# Nanobody mutations against putative metal-dependent hydrolase F7888_07520

Target, putative metal-dependent hydrolase F7888_07520: MDHRYPIGTFEFEGEITNGVINDWIDQIEELPKLLREAVKELNNEQLDTPYRSGGWTVRQVIHHISDSHMNAYVRFKLALTEENPVIKPYDEGKWAELSDYTMPIDLSLSLLEALHSRLTNLLRSLNIEDTKKTFIHPDSGEVSIGLNIGIYAWHGRHHLAHITSLIKHKGW

Starting nanobody, numbered sequentially along the chain: QVQLVESGGALVQPGGSLRLSCAASGFTISGGSLRWYRQAPGKEREWVAGMLLSKGRTSYEDSVKGRFTISRDDARNTVYLQMNSLKPEDTAVYYCNVLGVIEYWGQGTQVTVSS

Modelled complex:
């Protein structure tokens, strides 16, 4: 198993249809519950265990998901309200070193629950033409809202898999 | 052992109805998303319908809206796809999938719509 990419990288071929969008939104909506269920019985020692050698701890992964999806939420709104805006990327590695990544995970789990509730409500209101609106990521280039929904459905599951793979490996 | 098993696929006339079943064993269908996919010969597998298991909210591909309905029976740990007003274009192998912490696939059940 590749511990960095336990479910592979995001790949999508074909037409982004309403059905594909609906499936991705469902994944985003369910992620906070799945994440809370995965970690609810972990103690502090387990939370402070790296998911792989040289990787983030489970605690850092959870706070990272919150930070990453907060940024994504803003990018969705910018793309919907501005014409092809350039978004500002962030240094996720340096963010994970800040002091708030040592805080209790419930703070980020609760934030994700509220954030994903608002996000999925917004995304379900979009028609297929809205999903063709774009933003510019300085590293990735032009990204459509439709593709970005898929990227963040994958991103949430990507990090969930880091945690569940560690739990399985450790026999927890 | 953990598995999903689909059943209910059959040969049916255009305009007919079928109910597919997706029964889980070794785990409880409780959280994550349940999806029905289908794959026609020579085509890629496509998403057909989904249910958000925690809330029961359902969604459907445009071509099946109003004709297909997902329901669940928690006592039997089973989810159903009711397919009405079937068309030749609905001919495919139908797969049940549950995506929670772990992803489970069924083996598929053949639906053939032909006169």
């Amino acid at each position: 198993m590749d511990h960095r990419y336990p479910i592979g990288t995001f790949e999508f071929e074909g037409e982004i249809t309403n059905g594909v969008i609906n499936d991705w939104i469902d994944q985003i909506e369910e992620l906070p519950k799945l994440l809370r269920e995965a970690v609810k019985e972990l103690n502090n020692e387990q939370l402070d265990t790296p998911y792989r050698s040289g990787g983030w701890t489970v605690r850092q992964v959870i706070h990272h998901i919150s930070d990453s999806h907060m940024n994504a939420y803003v990018r969705f709104k910018l793309a919907l309200t501005e014409e092809n805006p350039v978004i500002k990327p962030y240094d996720e590695g340096k963010w994970a070193e800040l002091s708030d990544y040592t805080m209790p995970i419930d703070l980020s789990l609760s934030l994700l629950e509220a954030l994903h509730s608002r996000l999925t409500n917004l995304l379900r209101s979009l028609n297929i033409e809205d999903t063709k609106k774009t933003f510019i990521h300085p590293d990735s280039g032009e990204v459509s809202i439709g593709l970005n929904i898929g990227i963040y459905a994958w991103h949430g599951r990507h990090h969930l898999a880091h945690i569940t793979s560690l739990i399985k490996h450790k026999g927890w | 052992q953990v598995q999903l098993v689909e059943s209910g696929g059959a040969l049916v006339q255009p305009g007919g109805s079928l109910r597919l079943s997706c029964a889980a064993s070794g785990f409880t269908i409780s959280g994550g998303s349940l999806r029905w996919y289908r794959q026609a010969p020579g085509k890629e597998r496509e998403w057909v319908a989904g249910m958000l298991l925690s809330k029961g909210r359902t969604s459907y591909e445009d071509s099946v809206k109003g004709r297909f309905t997902i329901s669940r029976d928690d006592a039997r740990n089973t989810v159903y796809l009711q397919m009405n007003s079937l068309k030749p274009e609905d001919t495919a192998v139908y797969y049940c999938n549950v995506l929670g912490v772990i992803e489970y696939w069924g083996q598929g059940t053949q639906v053939t719509v032909s006169s």

All structures and binding outcomes here are computed predictions, not measurements.

## 1. Position 53

Does changing the binder's leucine 53 to isoleucine reduce its predicted affinity for the target?

No, it raises it, and this design becomes the reference, the best so far on which new mutations are made. Neither side chain at this CDR2 position touches the target consistently. Elsewhere, Lys55 loses its salt bridge to target Glu29 and Ser59 leaves target Asn22, so the contacts do not explain the gain.

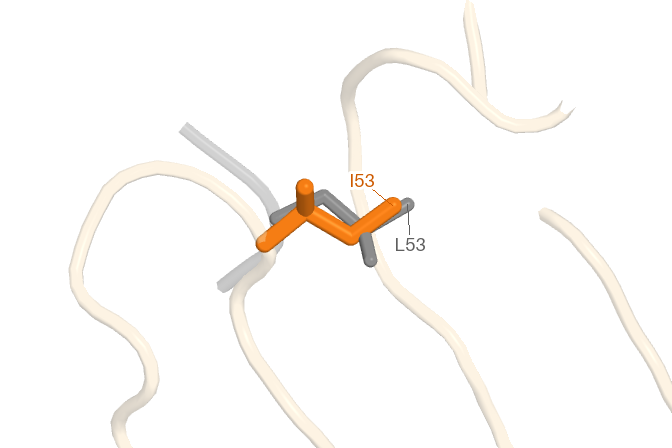
Leucine 53 to isoleucine, with the old side chain gray and the new one orange; target residues, blue in these close-ups, are too distant to appear. Throughout, dashed lines are the polar contacts of just the one model drawn; the discussion ignores those that don't recur across predictions.

## 2. Position 31

In which direction does glycine 31 to alanine push predicted binding?

Upward, and Ala31 joins the reference. In CDR1, glycine grazes target Glu30 and Leu34, while alanine grazes Lys33 and Leu34. The Lys55 salt bridge returns, and Ile102 replaces Val101 against target Thr164. The added methyl may steady the loop or begin to cover Leu34.

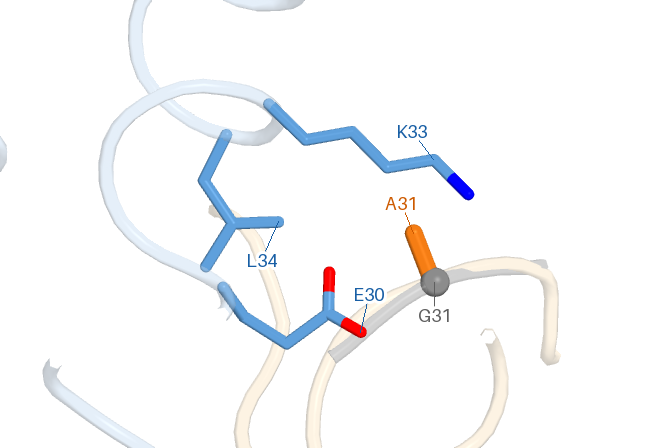
Glycine 31 to alanine, beside target Glu30, Lys33 and Leu34.

## 3. Position 100

Is glycine 100 to phenylalanine bad news for predicted binding?

Yes, binding suffers, so glycine stays. The backbone of Gly100, in CDR3, hydrogen-bonds to target Arg157. Phenylalanine rests against target Leu34 instead, and the bond passes to Val101. Meanwhile, Leu52 and Lys55 lose target Glu29, suggesting that making room for the ring shifts the binder.

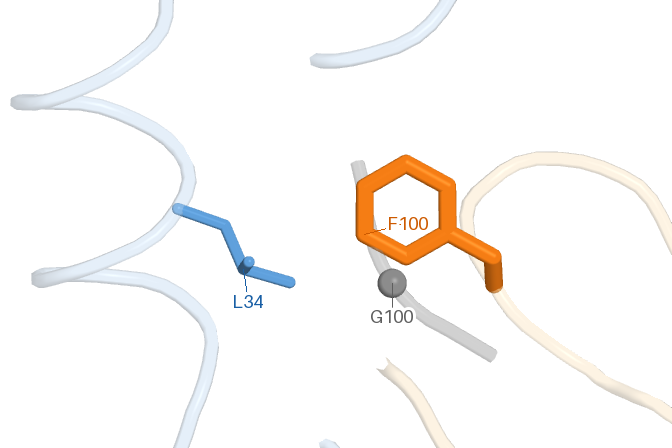
Glycine 100 to phenylalanine, beside target Leu34.

## 4. Position 31

What is the verdict on alanine 31 to isoleucine?

Favourable: predicted binding improves, and Ile31 is carried forward. Where alanine only brushes the target, isoleucine lies against its Lys33, Leu34 and Glu37. The larger hydrophobic side chain probably suits both the leucine and the nonpolar stems of its charged neighbours.

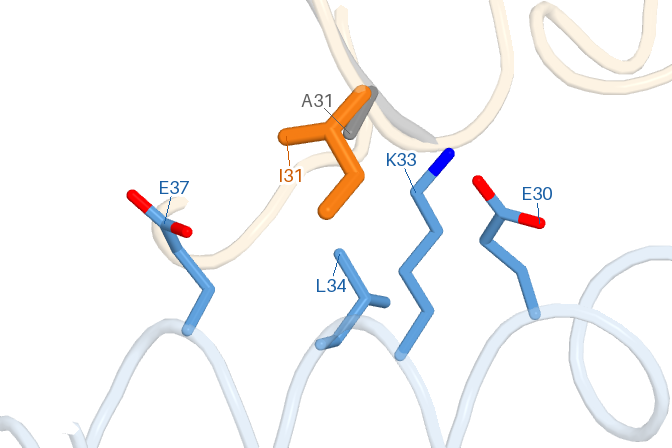
Alanine 31 to isoleucine, with target Glu30, Lys33, Leu34 and Glu37.

## 5. Positions 52, 55 and 100

Do leucine 52 to arginine, lysine 55 to aspartate and glycine 100 to asparagine reduce predicted affinity?

Yes, sharply, and the reference stands. Leu52 in CDR2 covers target Asp26, Glu29 and Glu30; arginine forms salt bridges with the glutamates but approaches the like-charged target Arg124. Asp55 gives up lysine's faint contact with Glu29, Asn100 loses the backbone bond to target Arg157, and Ser54 loses its hydrogen bond to Glu30. Any of the mutations could be responsible.

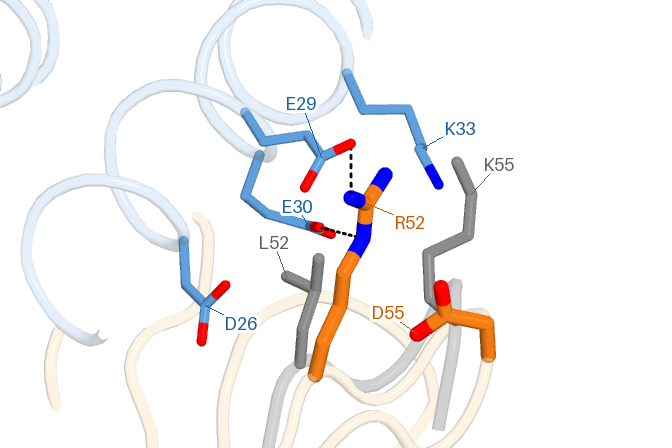
Leucine 52 to arginine and lysine 55 to aspartate, with target Asp26, Glu29, Glu30 and Lys33.

## 6. Positions 31, 57 and 99

Which way do isoleucine 31 to valine, arginine 57 to glutamine and leucine 99 to tryptophan move predicted binding?

Steeply downward, so none is kept. Val31 holds only target Leu34, and neutral Gln57 in CDR2 forfeits arginine's salt bridges to target Asp26 and Glu29. In CDR3, Trp99 keeps leucine's partners, target Gln27 and Arg157, and adds Leu31, Leu34 and Leu160, but neighbouring Gly100 loses its backbone bond. The extra hydrophobic contact does not rescue the combination.

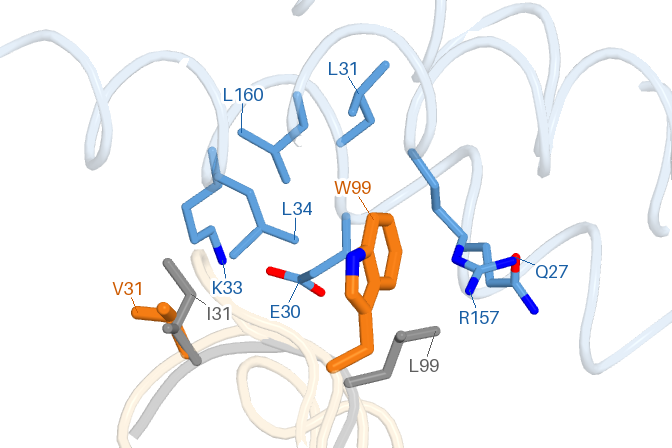
Leucine 99 to tryptophan and isoleucine 31 to valine, with target residues including Gln27, Leu31, Leu34, Arg157 and Leu160.

## 7. Position 32

Does glycine 32 to tyrosine spell trouble for predicted binding?

Yes, binding suffers badly, and glycine remains. The backbone of Gly32 in CDR1 hydrogen-bonds to target Glu30. With tyrosine, the binder cannot be placed reliably on the target, so its contacts are unknown. Such a close backbone approach probably leaves no room for a ring.

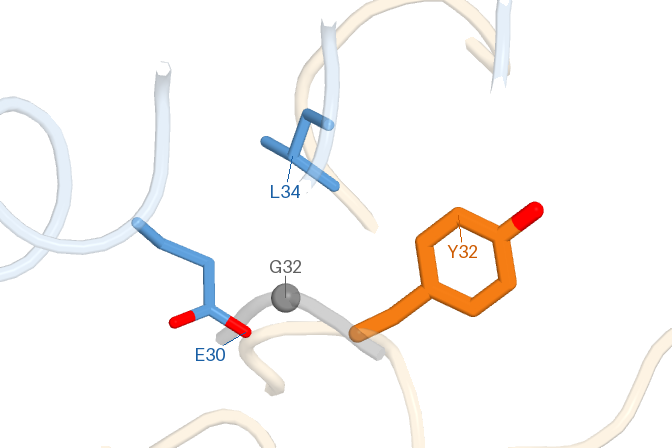
Glycine 32 to tyrosine, overlaid on the reference's pose near target Glu30 and Leu34.

## 8. Positions 57, 99 and 101

What is the verdict on arginine 57 to tyrosine, leucine 99 to glutamine and valine 101 to isoleucine?

Unfavourable, with weaker predicted binding; the reference holds. Gln99 still meets target Gln27 and Arg157, and Ile101 keeps valine's contacts with target Leu34, Glu37 and Ala38. Tyr57 stays against target Arg124 but cannot form salt bridges with Asp26 and Glu29. That is the clearest loss, though the CDR3 mutations may contribute.

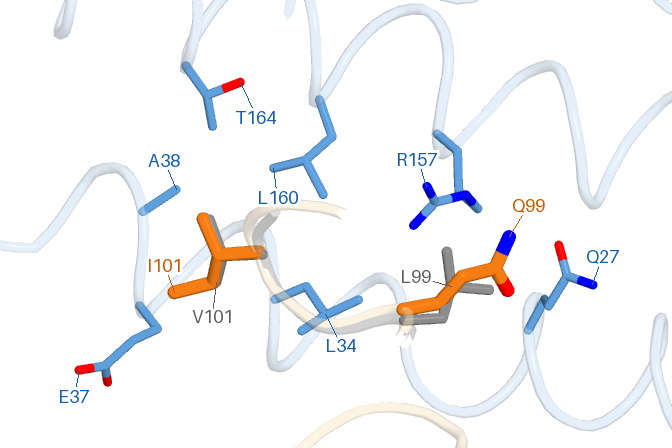
Valine 101 to isoleucine and leucine 99 to glutamine, with target residues including Gln27, Leu34, Glu37, Ala38 and Arg157.

## 9. Position 101

Does valine 101 to alanine lower predicted affinity?

Yes, it lowers it, so valine stays. Valine in CDR3 nestles against target Leu34, Glu37 and Ala38, whereas alanine merely skims Leu34, Arg157, Leu160 and Thr164. The binder's Ile102 also loses Thr164. A methyl group seems too small to seat the loop on this partly hydrophobic patch.

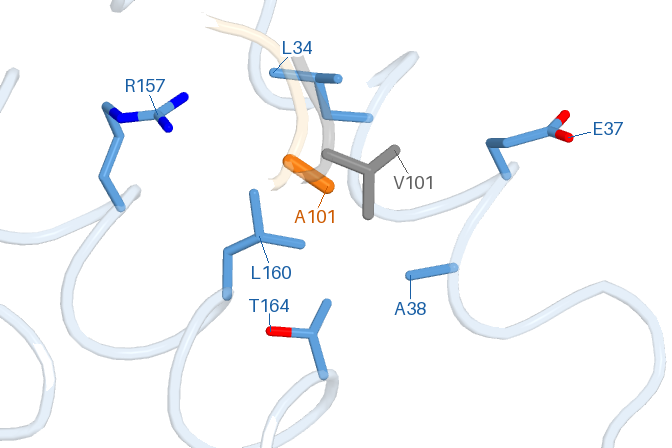
Valine 101 to alanine, with target Leu34, Glu37, Ala38, Arg157, Leu160 and Thr164.

## 10. Position 59

In which direction does serine 59 to threonine push predicted binding?

Nowhere; it stays about level, and the reference keeps serine. This CDR2 serine lightly touches target Asn22 and Asp26. Threonine's extra methyl brings firmer contact with Asn22, apparently too little to matter.

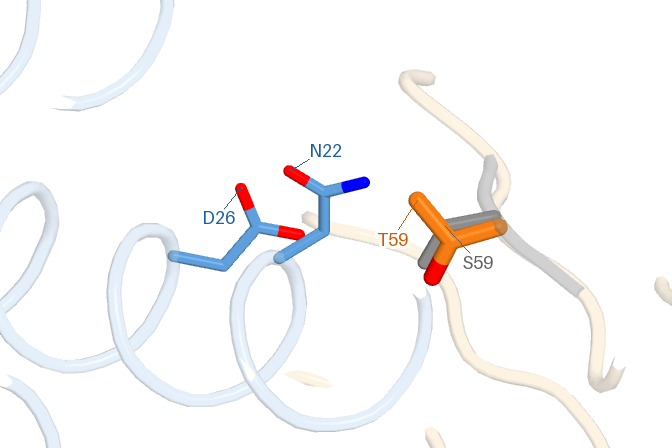
Serine 59 to threonine, beside target Asn22 and Asp26.

## 11. Position 100

Is glycine 100 to lysine bad news for predicted binding?

Yes, very bad, and it is dropped. Lysine only grazes target Leu34 and Arg157, and the backbone bond again passes to Val101. Ile31 loses target Glu37, and Val101 loses Leu34. As with phenylalanine and asparagine, a side chain here seems to disturb the loop's fit; a positive charge near Arg157 may add to the cost.

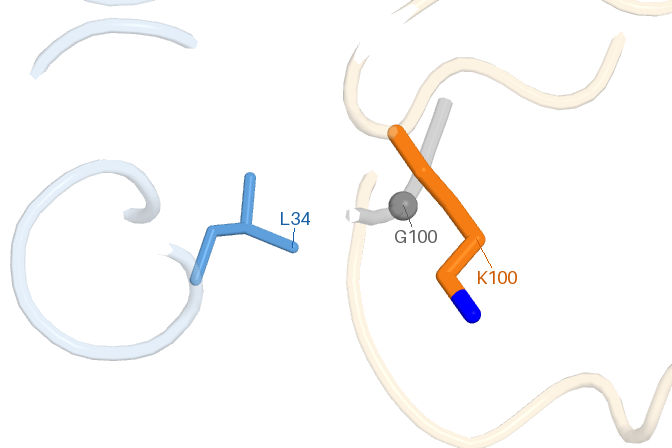
Glycine 100 to lysine, beside target Leu34.

## 12. Positions 31, 33 and 55

What is the verdict on isoleucine 31 to arginine, serine 33 to arginine and lysine 55 to histidine?

Strongly unfavourable, with much weaker predicted binding; none is retained. In the reference, Ile31 covers target Lys33, Leu34 and Glu37, while Ser33 and Lys55 brush Asp26 and Glu29 respectively. The variant yields no dependable binding position. The arginines may crowd CDR1 despite the acidic surface opposite, but the cause cannot be isolated.

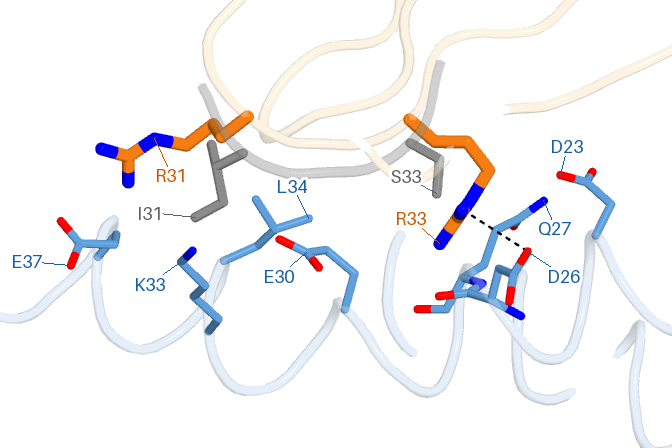
Isoleucine 31 to arginine and serine 33 to arginine, with target residues including Asp26, Gln27, Glu30, Lys33 and Leu34.

## 13. Positions 30, 58 and 102

Do serine 30 to threonine, threonine 58 to isoleucine and isoleucine 102 to tyrosine reduce predicted affinity?

No, they leave it about as is, and the reference is unchanged. Positions 30 in CDR1 and 58 in CDR2 make no lasting target contact before or after. Tyr102 in CDR3 leans on target Thr164 just as isoleucine does. Lys55 settles closer to target Glu29, without evident benefit.

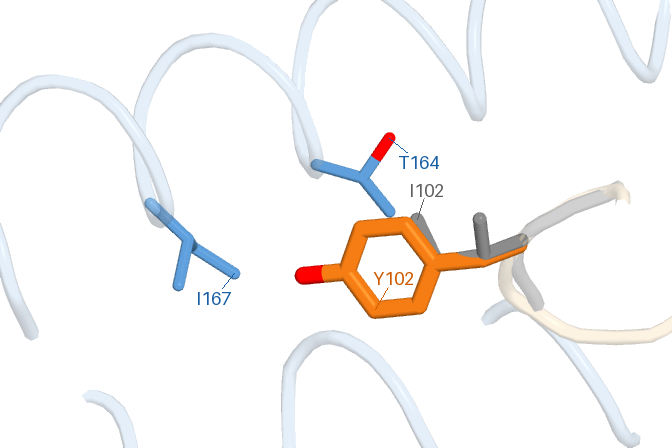
Isoleucine 102 to tyrosine, beside target Thr164 and Ile167.

## 14. Positions 33, 58 and 102

Which way do serine 33 to valine, threonine 58 to isoleucine and isoleucine 102 to tyrosine move predicted binding?

Upward, and all three enter the reference. Serine only skims target Asp26, but valine fits against Asp26 and Gln27. Ile58 remains out of contact, while Tyr102 now reaches target Lys168 as well as Thr164. Arg57 loses its Asp26 salt bridge but keeps the one to target Glu29.

The mutations at 58 and 102 also appear in the neutral round 13, which points to Val33, perhaps filling a small gap. That round also changed position 30, however, so the comparison is imperfect.

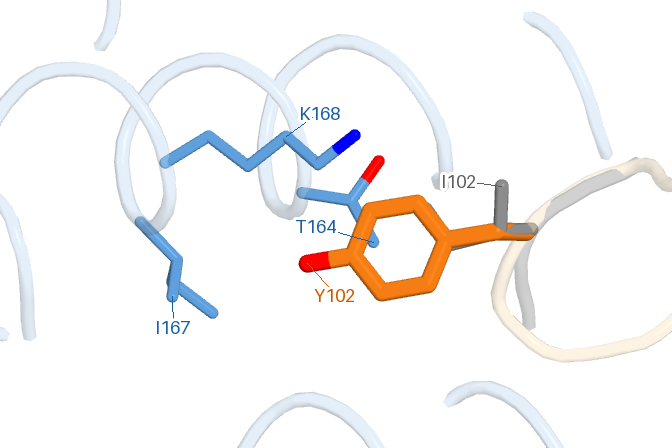
Isoleucine 102 to tyrosine, with target Thr164, Ile167 and Lys168.

## 15. Positions 31, 32 and 52

Are isoleucine 31 to methionine, glycine 32 to aspartate and leucine 52 to alanine bad news for predicted binding?

Yes, binding suffers greatly, and the reference stands. Met31 keeps target Leu34 and Glu37 and adds Lys33. Asp32, however, loses glycine's backbone bond to target Glu30 and brings a negative charge near it. Ala52 retains target Asp26 and Glu30 but falls short of Glu29, and the Lys55 salt bridge disappears. Given round 7, position 32 is a plausible culprit, though not a proven one.

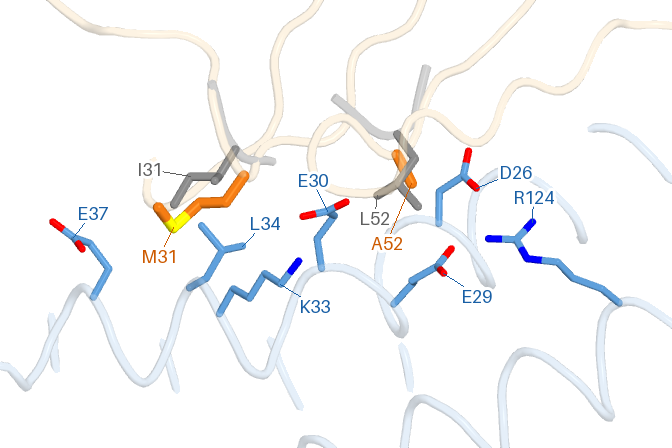
Isoleucine 31 to methionine and leucine 52 to alanine, with target residues including Asp26, Glu29, Glu30, Leu34 and Glu37.

## 16. Positions 35, 57 and 59

What is the verdict on arginine 35 to leucine, arginine 57 to lysine and serine 59 to glycine?

Unfavourable, with weaker predicted binding, so none is adopted. Leu35 in CDR1 still touches target Asp23 but lacks arginine's salt bridge. Lys57 pairs with target Asp26 instead of Glu29, and Gly59 gives up serine's light contacts. The altered charge pairing is a likely cost, although the mutations cannot be separated.

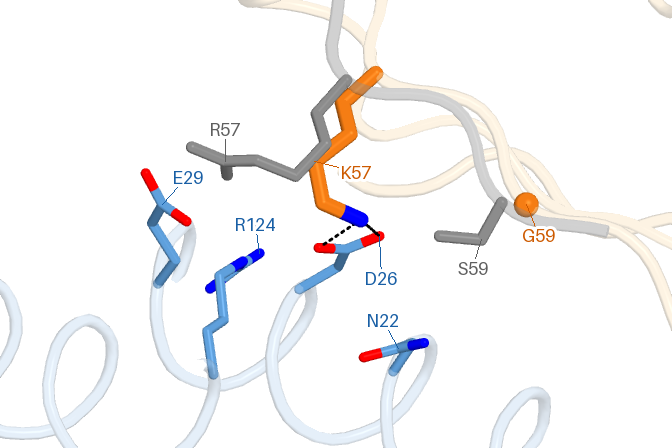
Arginine 57 to lysine and serine 59 to glycine, with target Asn22, Asp26, Glu29 and Arg124.

## 17. Positions 35, 59 and 99

Do arginine 35 to tyrosine, serine 59 to asparagine and leucine 99 to methionine reduce predicted affinity?

Yes, they reduce it, and the reference is retained. Tyr35 trades the salt bridge with target Asp23 for hydrogen bonds to Asp23 and Gln27. Asn59 firms up contact with target Asn22 and hydrogen-bonds to Asp26, while Met99 keeps leucine's partners. Elsewhere, Val33 loses Asp26, Trp47 loses Asp23 and Gly100 loses its backbone bond. The new hydrogen bonds apparently cannot offset these losses.

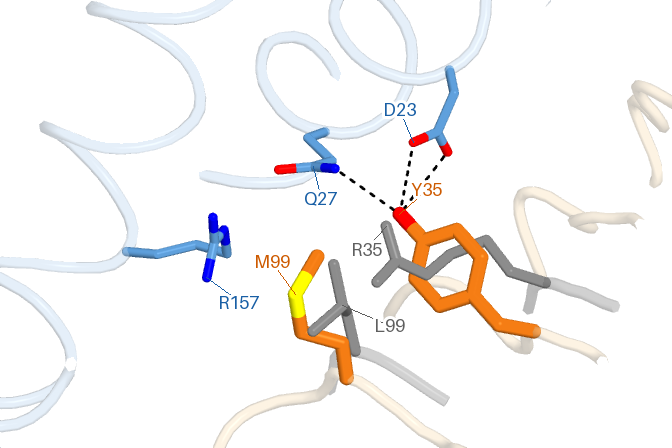
Leucine 99 to methionine and arginine 35 to tyrosine, with target Asp23, Gln27 and Arg157.

## What the predictions favour

The best design comes from round 14 and carries Ile31, Val33, Ile53, Ile58 and Tyr102. Its predicted binding is far better than the starting nanobody's, and its interface is modelled with confidence.

Its sequence: QVQLVESGGALVQPGGSLRLSCAASGFTISIGVLRWYRQAPGKEREWVAGMLISKGRISYEDSVKGRFTISRDDARNTVYLQMNSLKPEDTAVYYCNVLGVYEYWGQGTQVTVSS

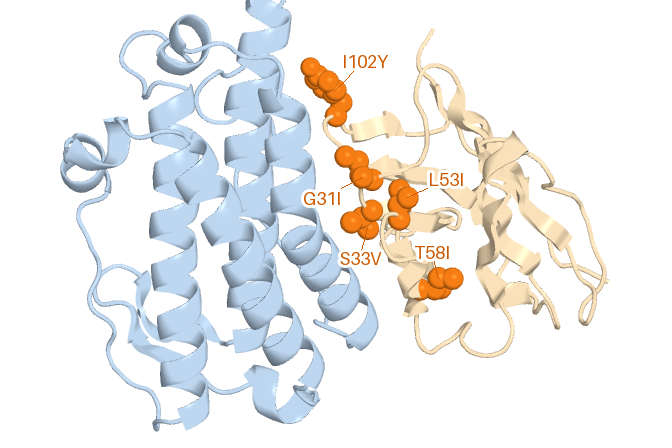
The final complex, with the target pale blue, the binder pale orange and side chains that differ from the start as orange spheres.

On this largely helical surface, the predictions favour branched hydrophobic side chains: Ile31 against target Leu34 and Glu37, Val101 against Glu37 and Ala38, and probably Val33 against Asp26 and Gln27. The best design also keeps framework Trp47 on target Gly19 and Asp23, Leu52 over Asp26, Glu29 and Glu30, and Leu99 against Gln27 and Arg157. Isoleucine or tyrosine can serve at binder position 102, and the preference for Ile53 remains unexplained.

The target's acidic residues appear to want well-placed polar partners: Arg35 for Asp23, Lys55 and Arg57 for Glu29, and Ser54 for Glu30. The support is indirect, since Ser54 is never mutated and the others change only in combinations.

Above all, the predictions favour glycine at binder positions 32 and 100, whose backbones bond to target Glu30 and Arg157. They argue against adding side chains there, shrinking Val101, or gaining new contacts at the expense of this close fit.